The target is a bacterial YcgL domain-containing protein, possibly one domain of a longer chain. Its site spans a helix (Pro28 to Leu39), a strand (Tyr62 to Thr66), the long loop that follows, and residues nearer the N-terminus.

Target sequence: MKPIKHLYLHFIDGQRLALRFPQQAEDPVEVARGIRKQLESPCLSIEVDGDLLLIPRSSIKYLQITPAPLSLPDITVVGAELID

The starting design, a 94-residue minibinder: GPDDEEKIRFDDEVFARLLNVPADKDDDFVVVATDKDEDEEGASATFAGTLPSSYLSAILQIILLFFLFQADSDDDPFITKEELQEIIEILRNA

This is the structural model for those sequences.
């Protein structure tokens, strides 16, 4: 039983959008090509709950994956804690 | 070809390998582990930085691929070596 993963898009204006993707794609190459074609556009297009969201990619400040994957890229600095 | 039938589990390790592809030159992003807050969802991985827009676009593509292919499934999907190589080539040309 894997924990449900959430993707957070943090926007430059301080808002965030939390997403999950319950439907598994069957063909990873076709998904990759679709995403690449989508990224040639200035907007990310995502269907959410029957609505279409058009998100300017330049509005995204950073991405967050929660919980963290068990394996992380080699350049990851681990063990950081947020302070206030 | 006939070597395409060997399959690889698309797990967190494959995801991490894909993220290393766009970072083979300049790795100027900071990973921020989120404190356990009131919800206690566990640690977070944050992918941020002052990167060229092409690098951020590549990371976004890999993360979306990970979520769409993994989804909320209890089982990791499988891909062939040829499929993985094609994904890597797509990412290198982003």
């Amino acid at each position: 039983m894997k924990p449900i993963k959430h993707l957070y898009l943090h926007f430059i204006d301080g808002q965030r959008l939390a997403l999950r993707f319950p439907q598994q794609a069957e063909d990873p190459v076709e998904v990759a090509r679709g995403i690449r074609k989508q990224l040639e556009s200035p907007c990310l297009s995502i269907e959410v709950d029957g609505d279409l969201l058009l998100i300017p990619r330049s509005s995204i400040k950073y991405l967050q994956i929660t919980p963290a994957p068990l394996s992380l890229p080699d350049i990851t600095v681990v063990g950081a804690e947020l302070i206030d | 070809g006939p070597d395409d039938e060997e399959k690889i589990r698309f797990d967190d390790e494959v995801f991490a390998r894909l993220l290393n592809v766009p970072a083979d030159k300049d790795d100027d992003f900071v990973v921020v582990a989120t404190d356990k807050d009131e919800d206690e969802e566990g640690a977070s991985a944050t992918f941020a930085g002052t990167l060229p827009s092409s690098y951020l676009s590549a990371i976004l593509q890999i993360i979306l691929l990970f979520f769409l292919f993994q989804a909320d499934s209890d089982d990791d999907p499988f891909i062939t070596k040829e499929e993985l190589q094609e994904i890597i080539e797509i990412l290198r040309n982003a």

All structures and binding outcomes here come from a structure prediction model, not from measurement. Each step makes replacements in the template, the best binder so far, and is compared with it.

What do Phe29Ile and Pro77Val do to the starting design? The variant is a poorer predicted binder and is set aside. Binder Phe29, on the first strand, rests against target Ile75, whereas isoleucine finds no steady partner. Loop residue Val77 leans more on target Gln24, but the pose shifts and binder Gln61 leaves target Ile35 and Arg36, so neither replacement can be blamed alone.

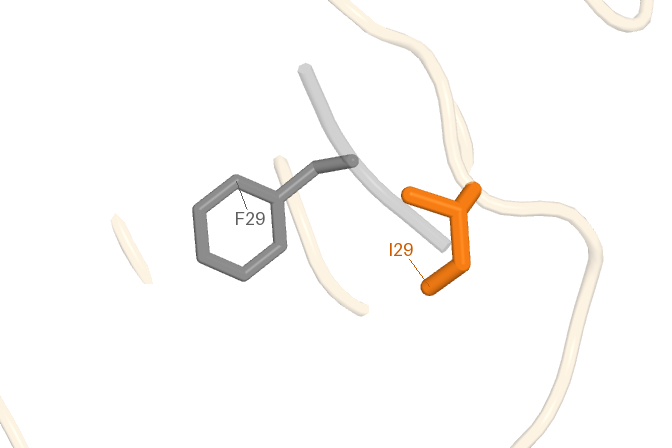
Phe29Ile, with the old binder laid onto the new pose and no target residue near enough to draw; close-ups show old side chains gray, new ones orange and target residues blue. Only one of the repeated predictions is pictured each time, with dashes for its possible hydrogen bonds; only those that persist from model to model count as bonds in the text.

How do Val32Ile and Phe66Tyr fare? They are predicted to improve binding and enter the template. On the binder's second helix, Tyr66 keeps phenylalanine's contact with target Lys5 and adds Pro69. Ile32 only grazes the target, but neighbouring Ala33 gains backbone hydrogen bonds to target Gly79 and Ala80. A better seated first strand may be part of the benefit.

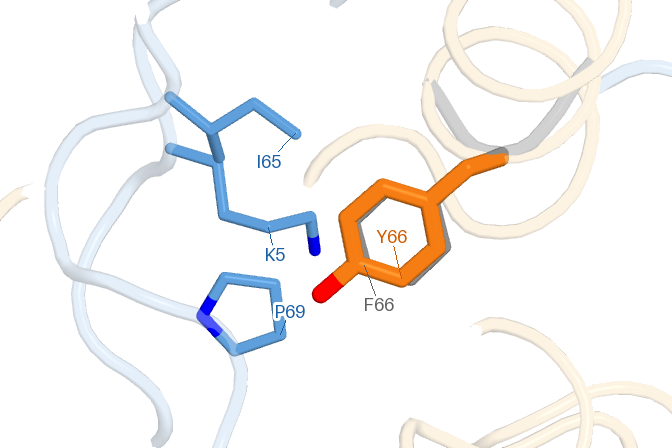
Phe66Tyr with target Lys5, Ile65 and Pro69.

What follows from Ala23Leu, Ala33Tyr and Ser57Asp? The predicted effect is negative, and the template stays. Binder Leu23 reaches target Ile75, and Asp57 turns a hydrogen bond with target Arg57 into a salt bridge. However, Tyr33 loses alanine's backbone bonds to target Val77, Gly79 and Ala80, and nearby strand contacts go too. That loosening may outweigh the gains.

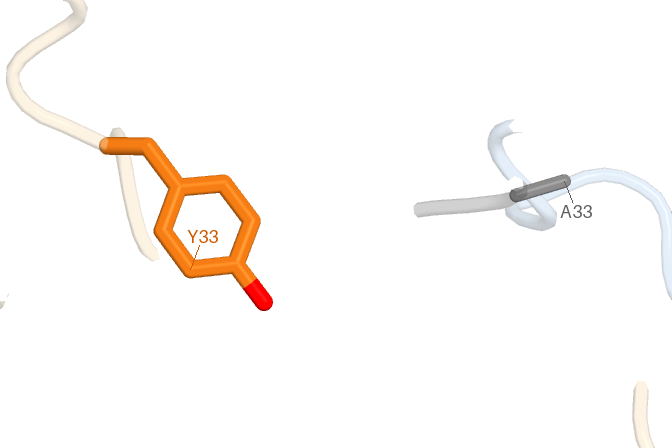
Ala33Tyr, with the old binder laid onto the new pose and no target residue near enough to draw.

What about Ala16Ile, Glu83Asp and Ile87Leu? This variant ranks far worse and is dropped. In the template, binder Ala16 lies against target Ser71 and Leu72, while third-helix residues Glu83 and Ile87 meet target Val29, with Ile87 also touching Pro28 and Ala32. Reshaping these side chains could spoil a close fit, but no reliable pose emerges to show which matters.

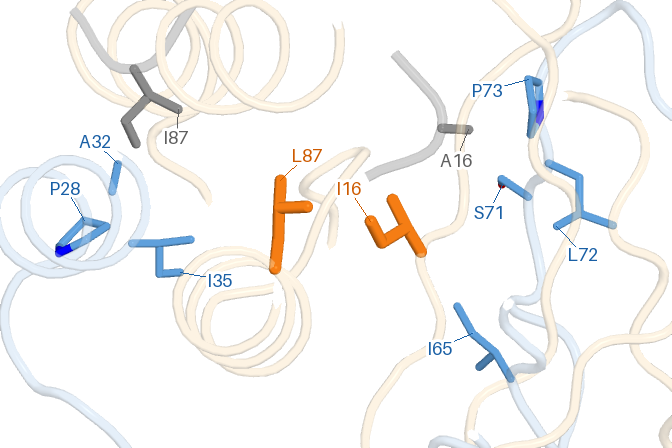
Ile87Leu and Ala16Ile, laid onto the earlier pose, with target Pro28, Ala32, Ile35, Ile65, Ser71, Leu72 and Pro73.

How does the binder respond to Tyr66Met, Asp74Ile and Ile87Glu? It becomes a far poorer predicted binder, so none is kept. The replacements remove the ring lying on target Lys5 and Pro69, alter a loop residue bonded to target Lys2's backbone, and put a charge where Ile87 meets a nonpolar patch. Each is a plausible cost, but the pose is too uncertain to separate them.

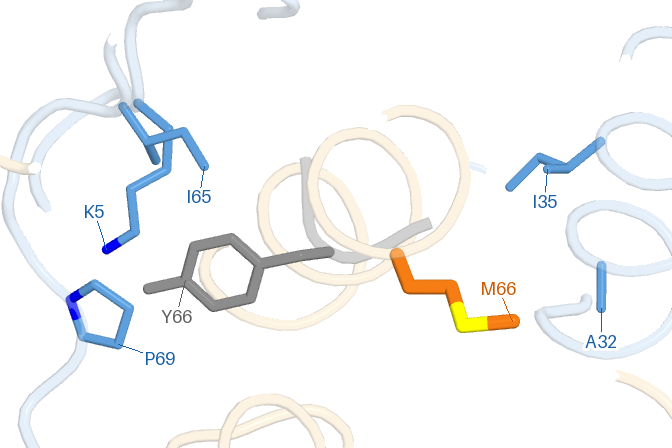
Tyr66Met with target Lys5, Ala32, Ile35, Ile65 and Pro69.

What comes of Asp26Glu, Leu68Arg and Asp72Glu? They are predicted to impair binding and are discarded. Binder Leu68, on the second helix, sits among target Phe21, Val31 and Ile35. Arginine keeps Phe21 but loses the other two, perhaps because its broad charged tip fits poorly. In the binder's loops, Glu72 preserves the salt bridge to target Arg20, and position 26 stays unengaged.

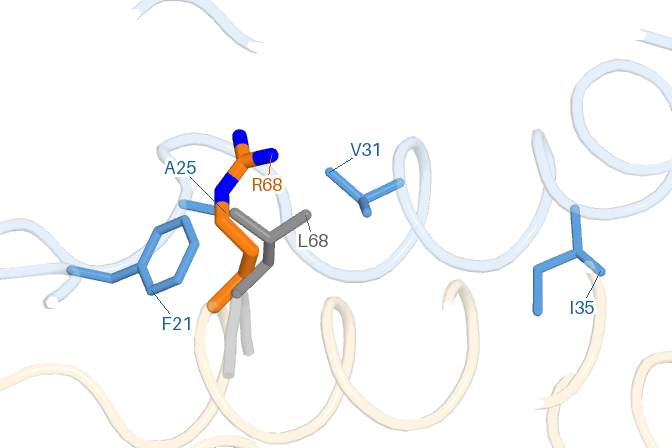
Leu68Arg with target Phe21, Ala25, Val31 and Ile35.

Where do Thr46Ile, Leu65Phe and Ala71Gly lead? The design ranks better and becomes the template. On the second helix, binder Leu65 touches target Pro28 and Val31, and phenylalanine extends this to Ala32 and Ile35. Fuller coverage of that hydrophobic helix face is a likely contributor, though it is not tested alone. Binder Ile46 still meets target Tyr62, and Gly71 retains the backbone bond to target Lys5 while giving up Gln24.

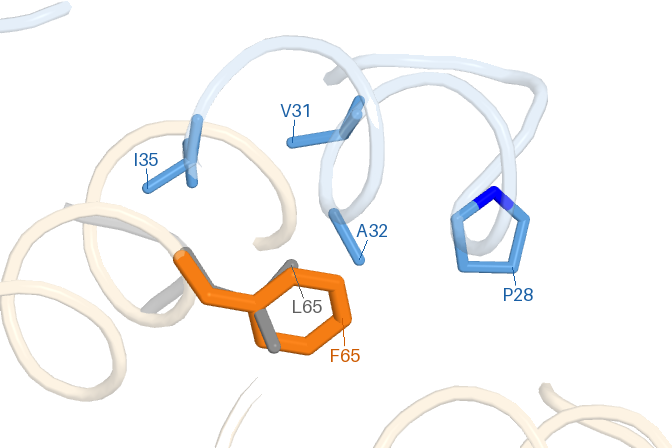
Leu65Phe with target Pro28, Val31, Ala32 and Ile35.

What is the effect of Leu19Lys, Ala45Asn and Asp75Asn? The predicted effect is strongly negative, and the template stands. Binder Ala45, on the second strand, pairs with target Ile65's backbone and touches Ala68; polar asparagine does neither. The pose moves, binder Lys19 trades target Pro73 for Leu72, and binder Asp12 leaves target Pro69 and Leu70. Asn75 keeps its backbone bond to target Gln24, so the trouble probably lies elsewhere.

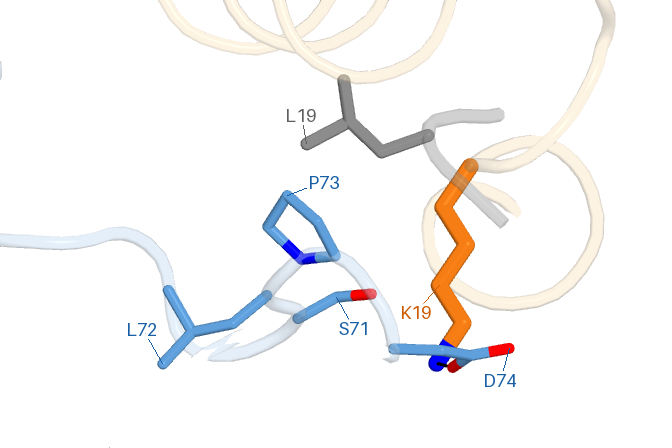
Leu19Lys with target Ser71, Leu72, Pro73 and Asp74.

How does Ala45Asn do alongside Ala48Lys and Phe67Val? The combination ranks far worse and is left behind. Again Asn45 loses the strand pairing and the pose shifts. Binder Phe67, on the second helix, contacts target Lys5, His6, Leu7, Phe21 and Ile65, while the smaller valine reaches only the last two. Binder Lys48 finds no partner. Asn45 and Val67 are both suspects.

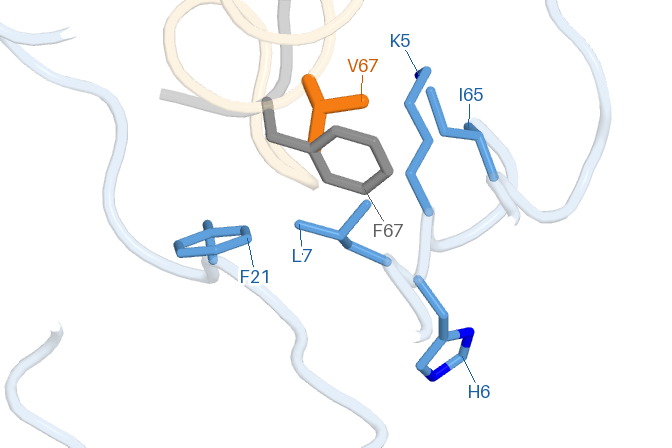
Phe67Val with target Lys5, His6, Leu7, Phe21 and Ile65.

What happens with Val31Ala, Ala33Tyr and Leu68Gln? Predicted binding is about unchanged, so the template remains. Binder Ala31 gives up target Pro73 and Ile75, while Tyr33 now keeps its backbone bonds and adds target Ala68 and Leu72, possibly compensating. Gln68 retains all of leucine's partners, suggesting that this position can accept a polar group.

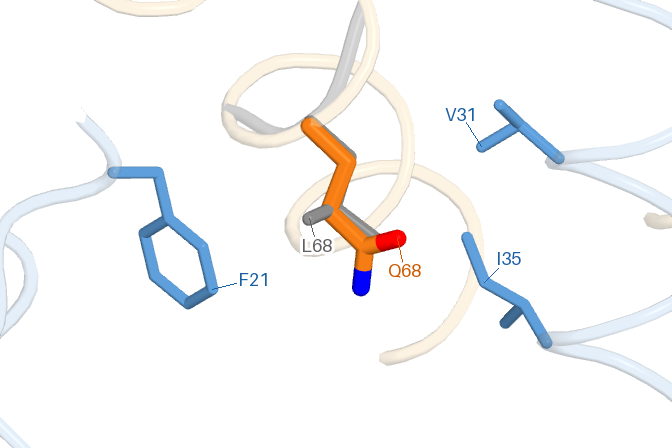
Leu68Gln with target Phe21, Val31 and Ile35.

Do Leu19Thr and Asp35Ala make a difference? Their predicted effect is neutral, and neither is adopted. Binder Thr19 still touches target Pro73. In a binder loop, Ala35 removes both a like-charge approach and a contact with target Glu81, while keeping the backbone bond to Ala80. That bond needs no particular side chain, which may explain the tolerance.

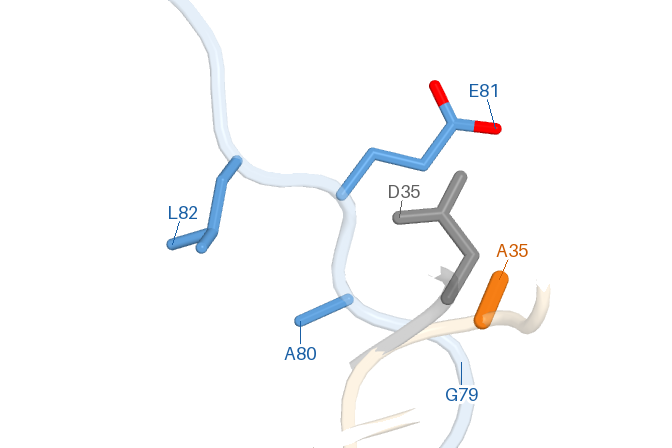
Asp35Ala with target Gly79, Ala80, Glu81 and Leu82.

How do Ala33Leu, Leu56Phe and Phe69Met compare? They rank level with the template, which is retained. Binder Leu33 loses the backbone bonds to target Val77 and Ala80. On the second helix, Phe56 gains target Leu63, and Met69 covers target Pro28 as phenylalanine does. Loss and gain may cancel.

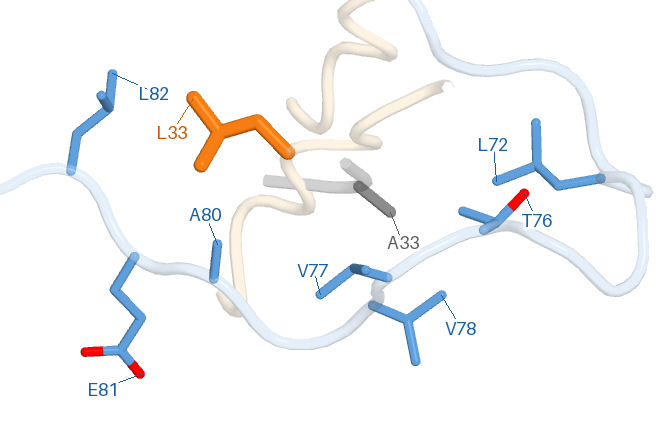
Ala33Leu with target Leu72, Thr76, Val77, Val78, Ala80, Glu81 and Leu82.

What do Asp37Tyr, Glu40Ile and Phe69Ile bring? The variant is neither a better nor a poorer predicted binder and is not kept. Binder loop residues Tyr37 and Ile40 pick up target Leu82 and Thr66, respectively, and Ile69 adds target Val31 to Pro28. Binder Gln70 and Pro77 meanwhile let go of target Gln24. Extra contacts evidently do not guarantee a gain.

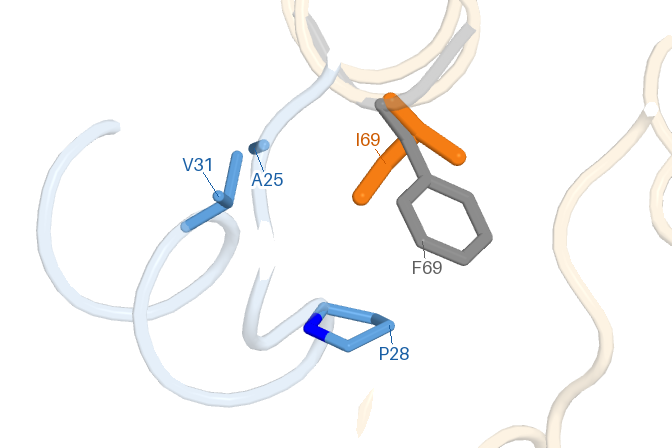
Phe69Ile with target Ala25, Pro28 and Val31.

And Asp76Asn with Ile90Leu? Predicted binding holds steady, as does the template. Binder Asn76 exchanges a salt bridge with target Lys2 for a hydrogen bond. On the third helix, Leu90 keeps target Ala32 and Arg33 but loses Arg36. Neither lost interaction seems essential.

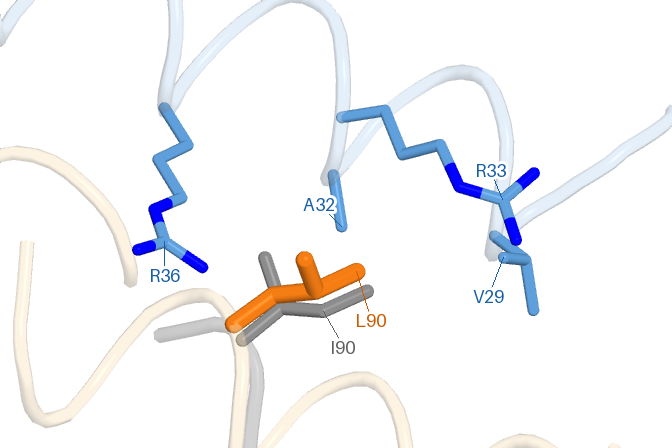
Ile90Leu with target Val29, Ala32, Arg33 and Arg36.

What results from Phe29Leu, Glu40Gln and Glu86Lys? The design ranks about the same and is passed over. Binder Leu29 maintains the contact with target Ile75, and Gln40 only brushes target Thr66. Binder Lys86 stays against target Val29 but forfeits the salt bridge to Arg33, which may contribute little because water competes for surface charges.

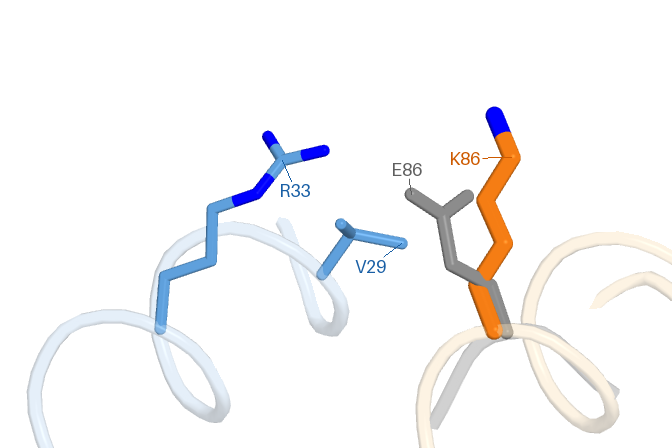
Glu86Lys with target Val29 and Arg33.

How do Phe67Thr and Leu91Thr affect the design? They are predicted to impair binding and are not carried forward. Of phenylalanine's partners, binder Thr67 keeps only target Lys5. On the third helix, Thr91 loses leucine's contacts with target Ala32 and Ile35. Both substitute a small polar group for a large hydrophobic one, probably leaving the interface underfilled.

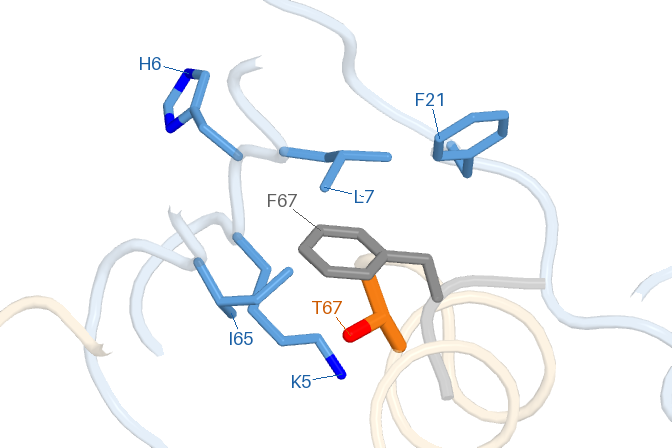
Phe67Thr with target Lys5, His6, Leu7, Phe21 and Ile65.

What do Val31Tyr, Asp35Glu and Ala45Tyr change? The predicted effect is negligible, leaving the template in place. Binder Tyr31 keeps valine's partners, and Glu35 remains near the like charge of target Glu81. Tyr45 preserves the strand pairing, spreads from target Ala68 to Pro69, Leu72 and Pro73, and hydrogen-bonds to Thr76. There is room for a ring, but the contacts do not explain why no gain follows.

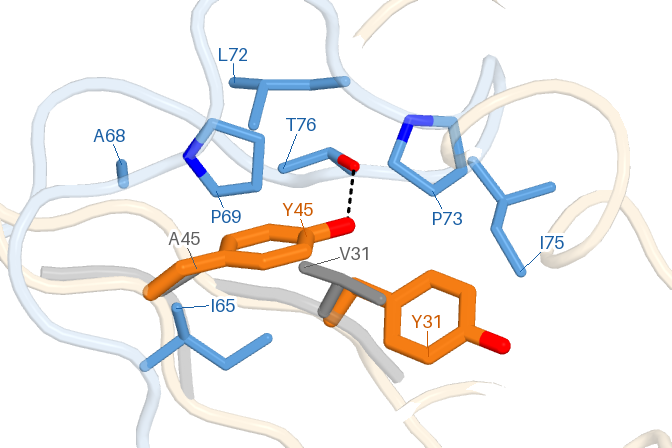
Ala45Tyr and Val31Tyr with target Ile65, Ala68, Pro69, Leu72, Pro73, Ile75 and Thr76.

How do Ala33Tyr, Ala45Leu and Gln61Ala work together? They give a better predicted binder, which becomes the template. Binder Tyr33 adds target Ala68 and Leu72, keeping the backbone bond to Val77 though not Ala80. Leu45 stays paired with target Ile65 and adds Pro69 and Leu72. Ala61 largely withdraws from target Ile35 and Leu39. The two larger side chains may jointly fill the space along the target's loop, but Tyr33 also appears in worse and unchanged variants, so credit belongs to the set.

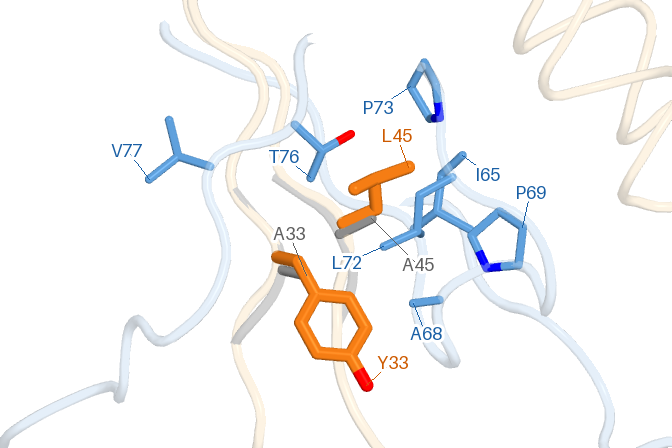
Ala33Tyr and Ala45Leu with target Ile65, Ala68, Pro69, Leu72, Pro73, Thr76 and Val77.

What happens under Ala61Phe, Leu68Lys and Asp75Glu? The variant ranks about equal, and the template is kept. Binder Phe61 covers target Ala32, Ile35, Arg36 and Leu39, but binder Phe65 loses target Ile35 and binder Leu91 loses target Ala32, suggesting competition for one surface. Lys68 holds leucine's contacts, presumably through its hydrocarbon stem, and Glu75 keeps the backbone bond to target Gln24.

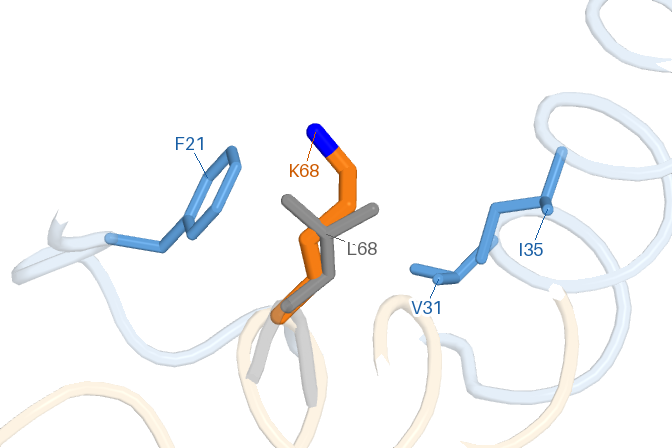
Leu68Lys with target Phe21, Val31 and Ile35.

The best design overall carries Val32Ile, Ala33Tyr, Ala45Leu, Thr46Ile, Gln61Ala, Leu65Phe, Phe66Tyr and Ala71Gly. It is a far better predicted binder than the starting design, with a confidently modelled interface.

Its sequence: GPDDEEKIRFDDEVFARLLNVPADKDDDFVVIYTDKDEDEEGASLIFAGTLPSSYLSAILAIILFYFLFQGDSDDDPFITKEELQEIIEILRNA

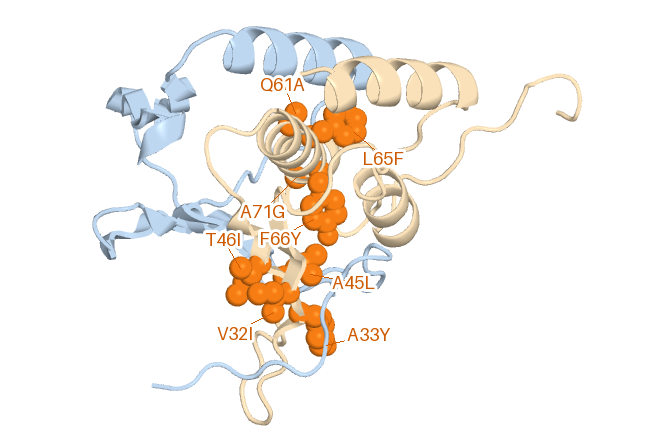
The final complex, with the target pale blue, the binder pale orange and side chains that differ from the start as orange spheres.

For this target, the predictions favor a hydrophobic second helix: binder Phe67 against target Leu7, Phe21 and Ile65, Phe65 across the target's Pro28 to Ile35 helix face, and Tyr66 beside target Lys5. Binder Ile87 and Leu91 extend that nonpolar coverage. Binder position 68 accepts leucine, glutamine or lysine, which all maintain contact with target Val31 and Ile35.

They also favor binder strands that pair by backbone with target Leu63, Ile65 and Val77, with Leu45 and Tyr33 together against target Ala68 and Leu72. The salt bridges from binder positions 76 and 86 appear dispensable. The choices to avoid, each seen only alongside other replacements, are asparagine at binder position 45, small side chains at 67, arginine at 68, leucine or glutamate at 87, and threonine at 91.